Binder mutations against a CENP-V/GFA domain-containing protein

The target is a CENP-V/GFA domain-containing protein from Paracoccaceae.

Target sequence: MTADRTGHCLCGGVQIAVATVSHEIGACHCEMCRRWTGSAFVTMMVPEAAMTVTGAEHVKAYASSAWAERCFCGSCGSTLWYRLTGPGMPRDYYMAAGLLDDLSGIRLAHEIYIDRKPDAWSFAGPTHQMTEAEFLATLPASPEE

Starting minibinder sequence: NEEFERLLSRYRRYRRLRRRLVEMLRNAFGSEEAAAAIIARIERADRKMRELMREMRRVLRSN

Folding the sequences together gives this model.
């Protein structure tokens, strides 16, 4: 498997190689992502099998809930990725898109929790935007009732 | 036998829902709040599937 893209944290101690990715990335405007990153969490979802991490000894994890962790470089503080940790959950990386060395051909396509974004900033469009209520409405109906 | 088939049909529908919800975790775009909402739905589906399995076992034992 050959890497399509590479990246690293600010100090270079954590290095990533991504084998196959969508050309689309997304942003989350929720409060947790805002406090974690300083603005919005602009992220690429990378399947676990498609990501290789070198320098994993530098990675620190903050257990942000019982089923999620937010990882950063312990040396330089760079935001790395968010992952679910609960039993049976997908282990996909939601990596900080800013880690990538080359972002050419990648487009910000989606914004979630747009109702939580402060008026102080906006991404240039167009993007498909969802409020919290709109996202919840996309969840499938129960088979009963 | 008709009762069993009805229960099995309901179980399969919750199983499909669960699969869809797990796939939708990728649509949460790294949002922990969005993931929490989906996880709550997965947990409800799991509970229903366990209830239906218990009922299907009861029906088999009653035969």
């Amino acid at each position: 498997m050959t890497a399509d893209r590479t990246g690293h944290c600010l100090c270079g101690g954590v290095q990533i190689a991504v084998a196959t990715v969508s050309h689309e990335i997304g942003a989350c405007h929720c409060e947790m992502c805002r406090r974690w990153t300083g603005s919005a969490f602009v992220t690429m979802m990378v399947p676990e099998a498609a990501m290789t991490v070198t320098g994993a000894e530098h990675v620190k994890a903050y257990a942000s809930s019982a089923w999620a962790e937010r990882c950063f470089c312990g040396s330089c503080g760079s935001t790395l990725w968010y992952r679910l940790t609960g039993p049976g959950m997908p282990r996909d990386y939601y990596m900080a898109a800013g880690l990538l060395d080359d972002l050419s051909g990648i487009r910000l396509a989606h914004e979630i929790y747009i109702d939580r974004k402060p008026d102080a900033w906006s991404f240039a469009g167009p993007t498909h935007q969802m409020t919290e209520a709109e996202f919840l409405a996309t969840l499938p109906a129960s088979p009963e009732e | 036998n008709e009762e069993f088939e009805r229960l099995l049909s309901r179980y399969r529908r919750y199983r499909r829902l669960r699969r869809r919800l797990v796939e939708m975790l990728r649509n949460a775009f790294g949002s922990e709040e969005a993931a929490a909402a989906i996880i709550a739905r997965i947990e409800r589906a799991d509970r229903k599937m366990r209830e239906l399995m218990r009922e299907m076992r009861r029906v088999l034992r009653s035969n």

However plausible, the structures and binding effects described here are computed predictions, not measurements.

1. Should G30L+A35L be avoided? Prediction: Yes, binding drops relative to the incumbent, the best design so far, which here is the starting sequence. Binder G30, in the loop between the helices, grazes target F41, Y82 and their neighbours, while A35 in helix 2 rests against target W67. The variant cannot be placed reliably on the target and is dropped. Leucine may be too bulky at either site.

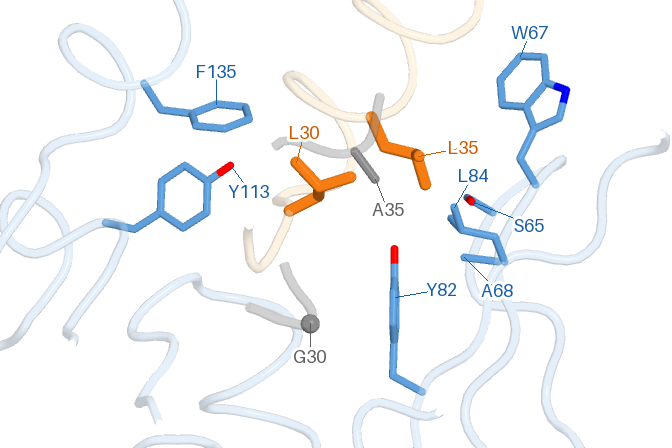
G30L+A35L with target W67, Y82, Y113 and F135, showing old side chains in gray, new ones in orange and target residues in blue. The close-ups each come from a single predicted structure, whose polar contacts are dashed; the text follows the consensus of the predictions, so the two can differ.

2. With F29Y, would the binder hold the target more firmly? Prediction: No, about as firmly as before. This loop residue keeps its contact with target I112 and trades target H110 for C28 and T43. The loop gains a backbone hydrogen bond to target R70, while helix 1 loses polar links to target S142 and E144. These changes may offset each other, and the incumbent stays.

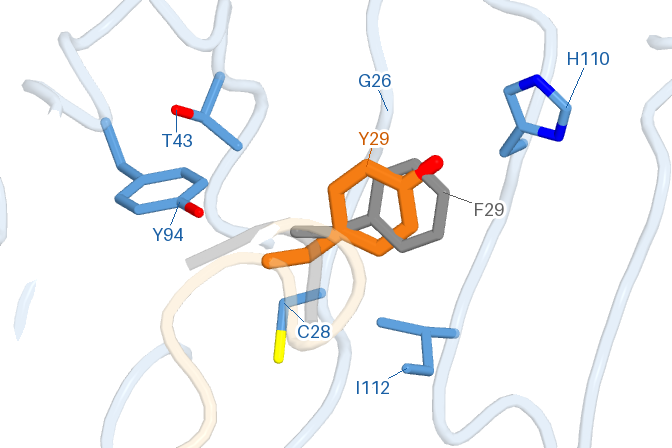
F29Y with target C28, T43, H110 and I112.

3. Is R26K+K48R an improvement on the incumbent? Prediction: No, roughly equal. At binder position 26 in helix 1, lysine keeps the backbone hydrogen bond to target Y94 but loses the salt bridge to target D92. In helix 2, the new arginine preserves the salt bridge to target E144 and also packs against it. Both swaps conserve positive charge, and neither is kept.

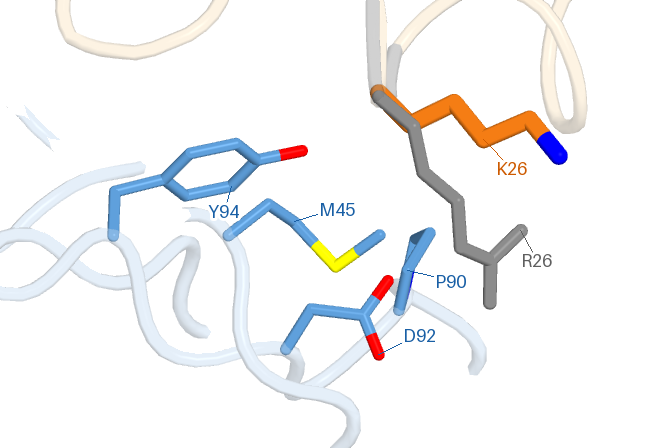
R26K with target M45, P90, D92 and Y94.

4. Should R13I+L17V be avoided? Prediction: Not necessarily; the pair is neutral. In binder helix 1, position 13 still touches target P143, and position 17 still touches target P140 and P143. Smaller, branched side chains seem adequate against these nonpolar rings. Binder Y14 loses its hydrogen bond to target S142, and the incumbent is unchanged.

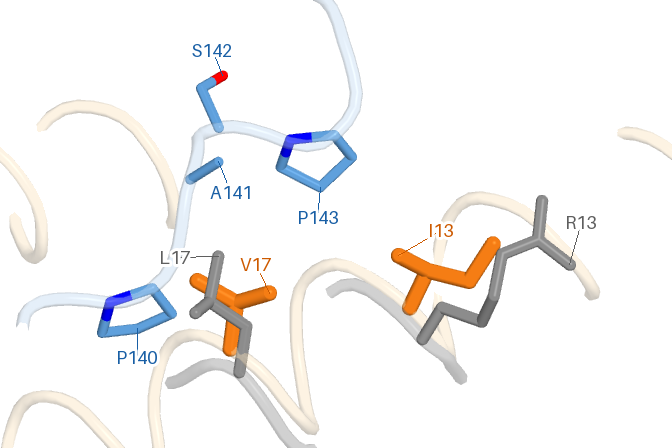
R13I+L17V with target P140, A141, S142 and P143.

5. Would E32W give the binder a firmer hold? Prediction: No, a weaker one. Binder E32, at the start of helix 2, forms hydrogen bonds with target S64 and S65 and a salt bridge with target R70, and lies against target W67. Tryptophan is bulky and uncharged, so it probably cannot replace that network. The variant has no dependable modelled placement and is discarded.

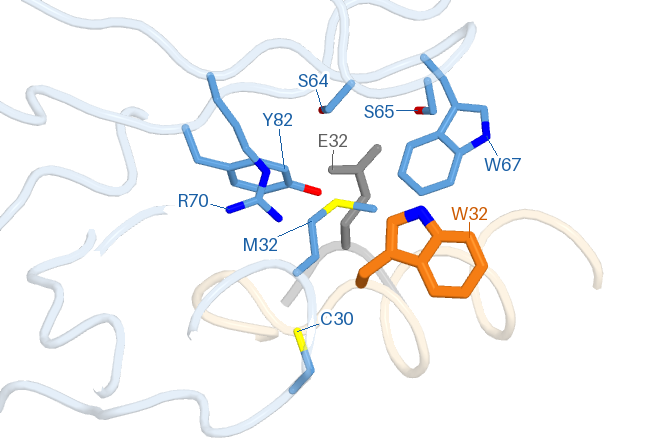
E32W, laid onto the earlier design's pose, with target S64, S65, W67 and R70.

6. Does A37S improve on the incumbent? Prediction: No, the two are roughly equal. Binder A37 in helix 2 only brushes target L136 and L139, and serine is similarly peripheral beside target Y113 and L136, which may explain the indifference. Elsewhere, binder E33 is no longer close to the like charge of target E132, but binder R41 loses its hydrogen bond to the target P140 backbone. Alanine stays.

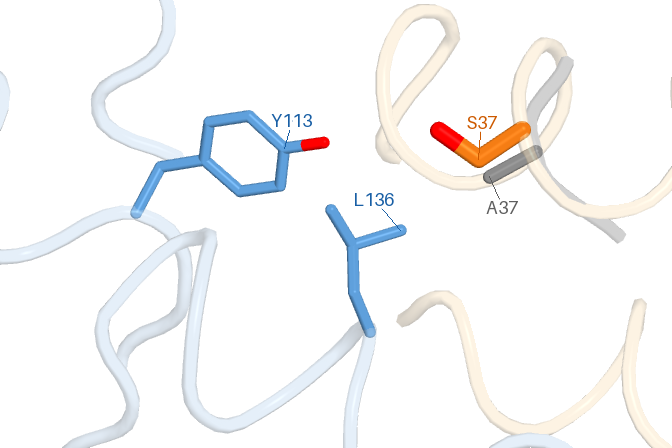
A37S with target Y113 and L136.

7. Is L17V+R20K a pair to avoid? Prediction: Not necessarily; binding is about the same. In helix 1, valine retains leucine's contacts with target P140 and P143, and lysine lies against target P140 as arginine does, presumably through its hydrocarbon stem. Binder M24 parts from target P140, and binder Y14 loses its hydrogen bond to target S142, at little apparent cost. Neither mutation is adopted.

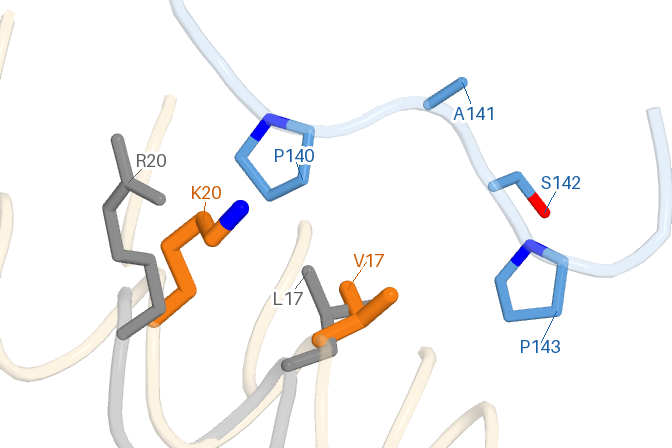
L17V+R20K with target P140, A141, S142 and P143.

8. With Y14F+R20Q, would the binder grip more firmly? Prediction: No, about as firmly as before. Removing the hydroxyl from binder Y14 in helix 1 removes its hydrogen bonds to target S142 and E144, but the ring still covers target P143 and E144. Glutamine at binder position 20 scarcely reaches target P140, which arginine contacts. Ring packing may matter more here than those hydrogen bonds. The incumbent stands.

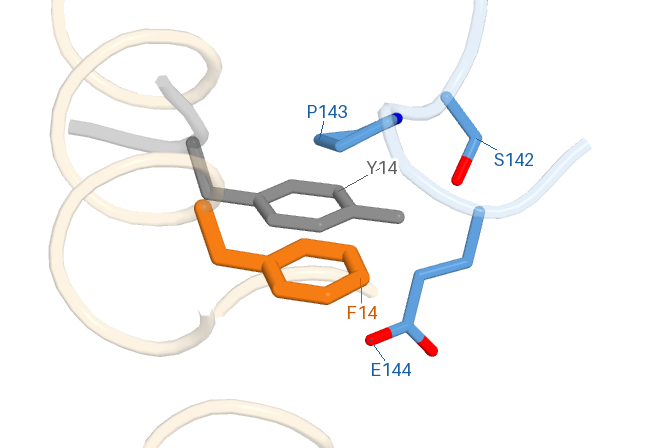
Y14F with target S142, P143 and E144.

9. Is Y14W+L25M an improvement on the incumbent? Prediction: Yes, a large improvement. In helix 1, tryptophan gives up tyrosine's hydrogen bonds and lies against target S142 and P143. Methionine keeps leucine's contact with target L84 and reaches target W67 and M89 in place of P90. The binder shifts, bringing its M24 onto target F135. A broader ring and a longer, flexible chain may fit these surfaces better, though their contributions cannot be separated. This variant becomes the incumbent.

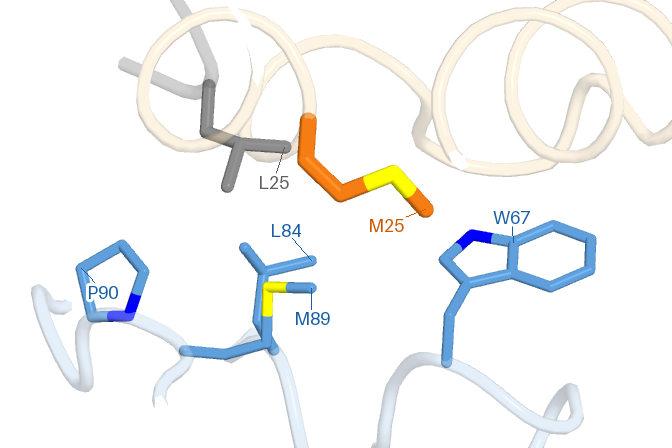
L25M with target W67, L84, M89 and P90.

10. Should L17Y be avoided? Prediction: No, it boosts binding. Leucine at this helix 1 position touches target P140, S142 and P143, and tyrosine adds target A141. Aromatic rings often pack well against proline, which may explain the gain. Binder R41 also meets target L139, although it loses its hydrogen bond to the target P140 backbone, and binder R13 leaves target P143. L17Y is carried forward in the new incumbent.

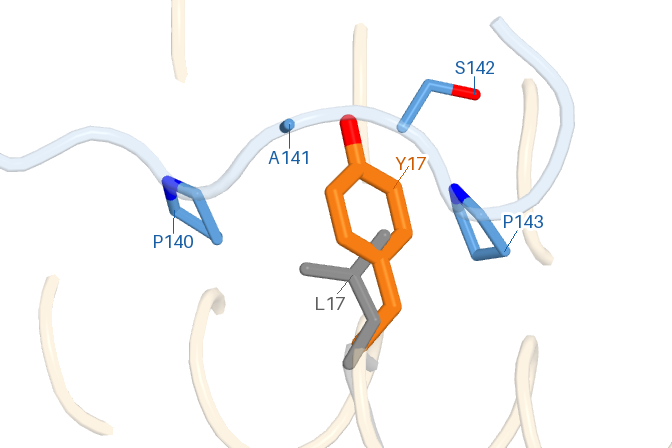
L17Y with target P140, A141, S142 and P143.

11. Would the binder hold on more firmly with R26P? Prediction: No, less firmly. Binder R26, near the end of helix 1, lies against target L84, P90 and Y94 and forms a salt bridge with target D92. Proline retains only target L84 and Y94. The missing charge pair is probably not the whole reason, since the neutral R26K+K48R variant also lacks it. Proline may additionally distort the helix. Arginine stays.

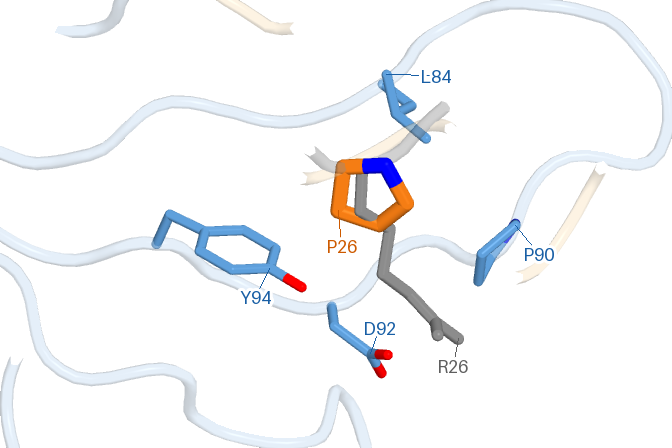
R26P with target L84, P90, D92 and Y94.

12. Does E33Y improve on the incumbent? Prediction: No, it is a large step backward. Binder E33 in helix 2 sits against target E132, a potentially repulsive pairing. Tyrosine removes that pairing and contacts target C30 and Y113, but the binder shifts. Its M24, M25 and R26 lose target F135, W67 and L84, respectively. That lost packing may outweigh any electrostatic relief, and the incumbent remains.

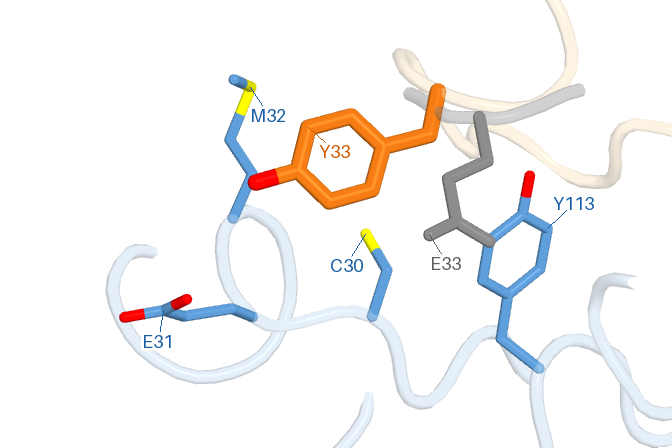
E33Y, with the old binder laid onto the new pose, beside target C30, E31, M32 and Y113.

13. Should M24K be avoided? Prediction: Yes, binding drops. Binder M24 in helix 1 nestles against target F135, T138 and L139. Lysine keeps the latter contacts and adds a hydrogen bond to target T138, but leaves target F135. Backbone hydrogen bonds from binder N27 and F29 to target Y113 and W67 also disappear. This largely nonpolar patch seems to prefer an uncharged partner, and methionine is retained.

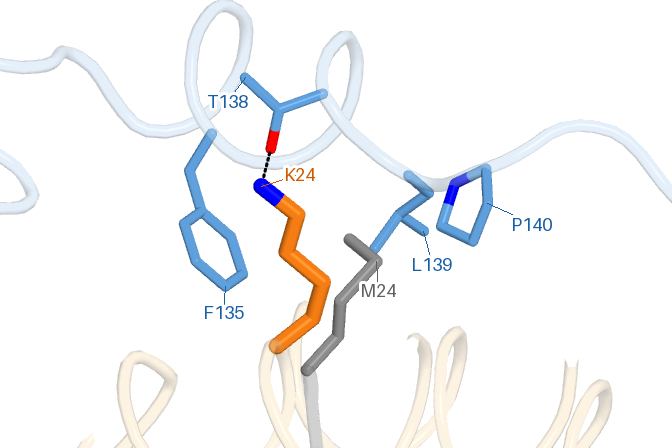
M24K with target F135, T138, L139 and P140.

14. With F29G, would the binder hold the target more firmly? Prediction: No, less firmly. In the incumbent, the loop's F29 sits among target C28, F41, Y82, Y94, I112 and Y113, with backbone hydrogen bonds to target W67 and Y82. Glycine only skims target Y94 and I112. The binder moves, and its M24 and M25 lose target F135 and W67, suggesting that the ring anchors the pose. The mutation is dropped.

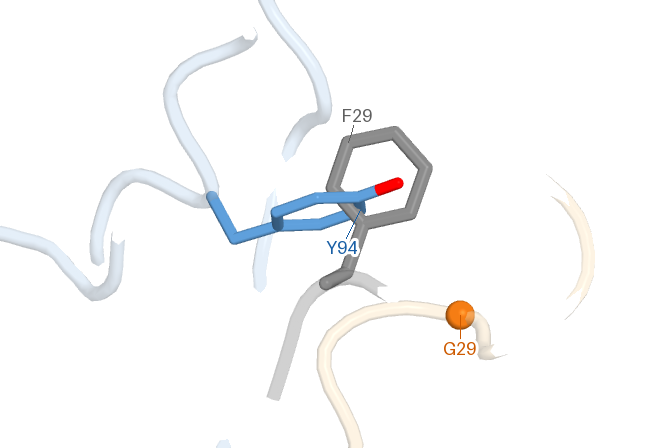
F29G, with the old binder laid onto the new pose, beside target Y94.

15. Is F29D an improvement on the incumbent? Prediction: No, a step backward. Aspartate exchanges the loop ring's extensive packing for a hydrogen bond to target H110. The pose again shifts, separating the binder's M24 and M25 from target F135 and W67. A small, charged side chain is probably a poor match for a pocket rich in aromatic residues. Phenylalanine stays.

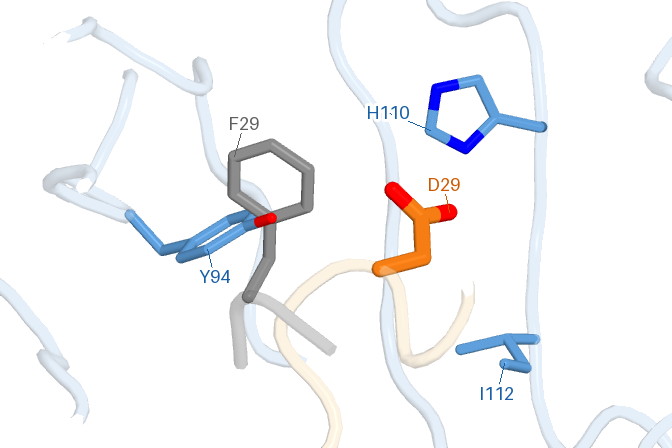
F29D, with the old binder laid onto the new pose, beside target Y94, H110 and I112.

16. Is A34W a mutation to avoid? Prediction: Yes, binding drops sharply. Binder A34 in helix 2 fits against target F135 and L136. Tryptophan keeps both and adds target L139, yet binder M24, M25 and R26 lose target F135, W67 and L84. The large ring may crowd the interface, gaining local contact at its neighbours' expense. The incumbent is unchanged.

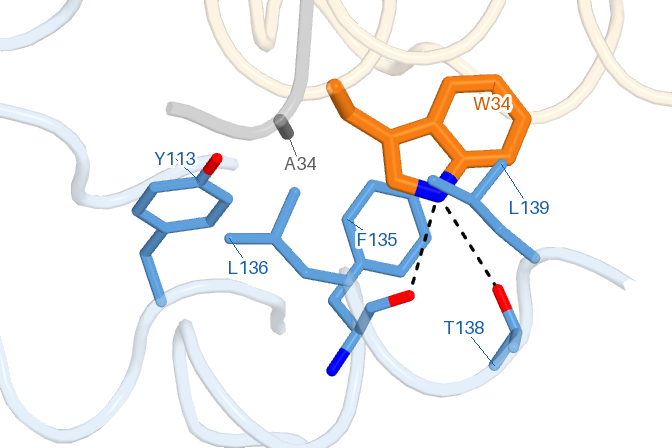
A34W with target F135, L136, T138 and L139.

17. Would F29L give the binder a firmer hold? Prediction: No, a much weaker one. Of the pocket residues that surround the loop's phenylalanine, leucine touches only target I112, and binder A28 loses its backbone hydrogen bond to target Y113. Hydrophobicity alone appears insufficient here. The contacts do not explain why leucine fares worse than glycine or aspartate. The variant is set aside.

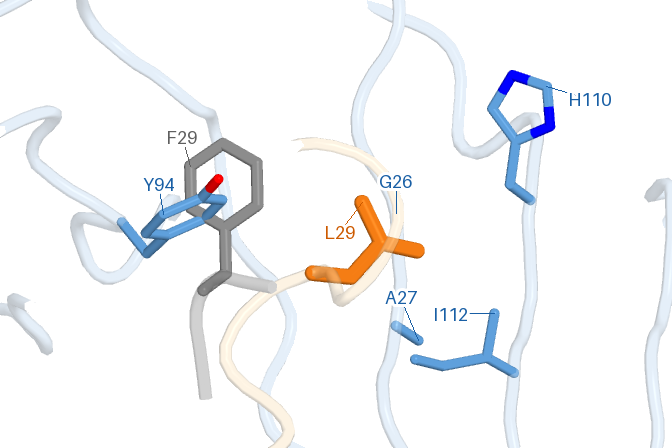
F29L, with the old binder laid onto the new pose, beside target Y94, H110 and I112.

18. Does E32D+A35Q improve on the incumbent? Prediction: No, it is a large step backward. Both helix 2 residues rest against target W67 in the incumbent. Aspartate instead touches target M32, glutamine forms a hydrogen bond with target Y82, and binder M25 also leaves target W67. Binder I39 gains contact with that ring, apparently without making up the loss. Either mutation could be responsible, and neither is kept.

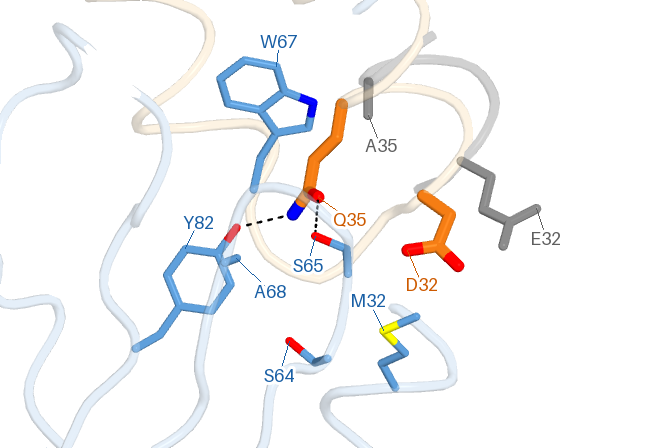
E32D+A35Q with target M32, S64, W67 and Y82.

The best design overall is Y14W+L17Y+L25M. It has a confidently modelled interface and is predicted to bind far better than the starting design.

Final sequence: NEEFERLLSRYRRWRRYRRRLVEMMRNAFGSEEAAAAIIARIERADRKMRELMREMRRVLRSN

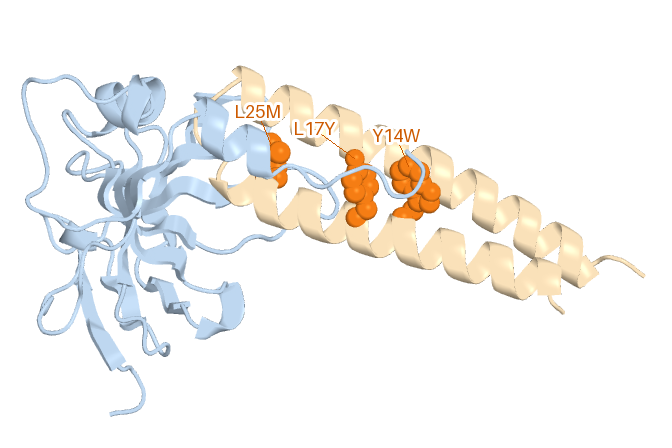
The whole final complex, with the target in pale blue, the binder in pale orange and the side chains of Y14W+L17Y+L25M as orange spheres.

Along the target's stretch from P140 to E144, the predictions favor broad aromatic side chains at binder positions 14 and 17. Tyrosine at 17 helps on its own. Tryptophan at 14, which also forms a hydrogen bond with target E144 in the final model, is tested only alongside L25M. Further along helix 1, they favor flexible, nonpolar side chains, with binder M24 against target F135 and binder M25 against target W67 and L84.

In the binder's loop, the predictions favor an aromatic ring at position 29, where phenylalanine fills the pocket around target F41, Y82 and Y94. Tyrosine is tolerated there in the starting design. Early in helix 2, they favor keeping glutamate at 32 and 33 and a small residue at 34. Alanine also looks preferable at 35, though that evidence comes only from paired mutations.

The binder changes to avoid, on these predictions, are lysine at 24, proline at 26, loss of the ring at 29, and bulky aromatics at 32, 33 or 34. A new local contact is not enough when the surrounding fit suffers: the predictions favor binders that preserve their packing against target W67, L84 and F135.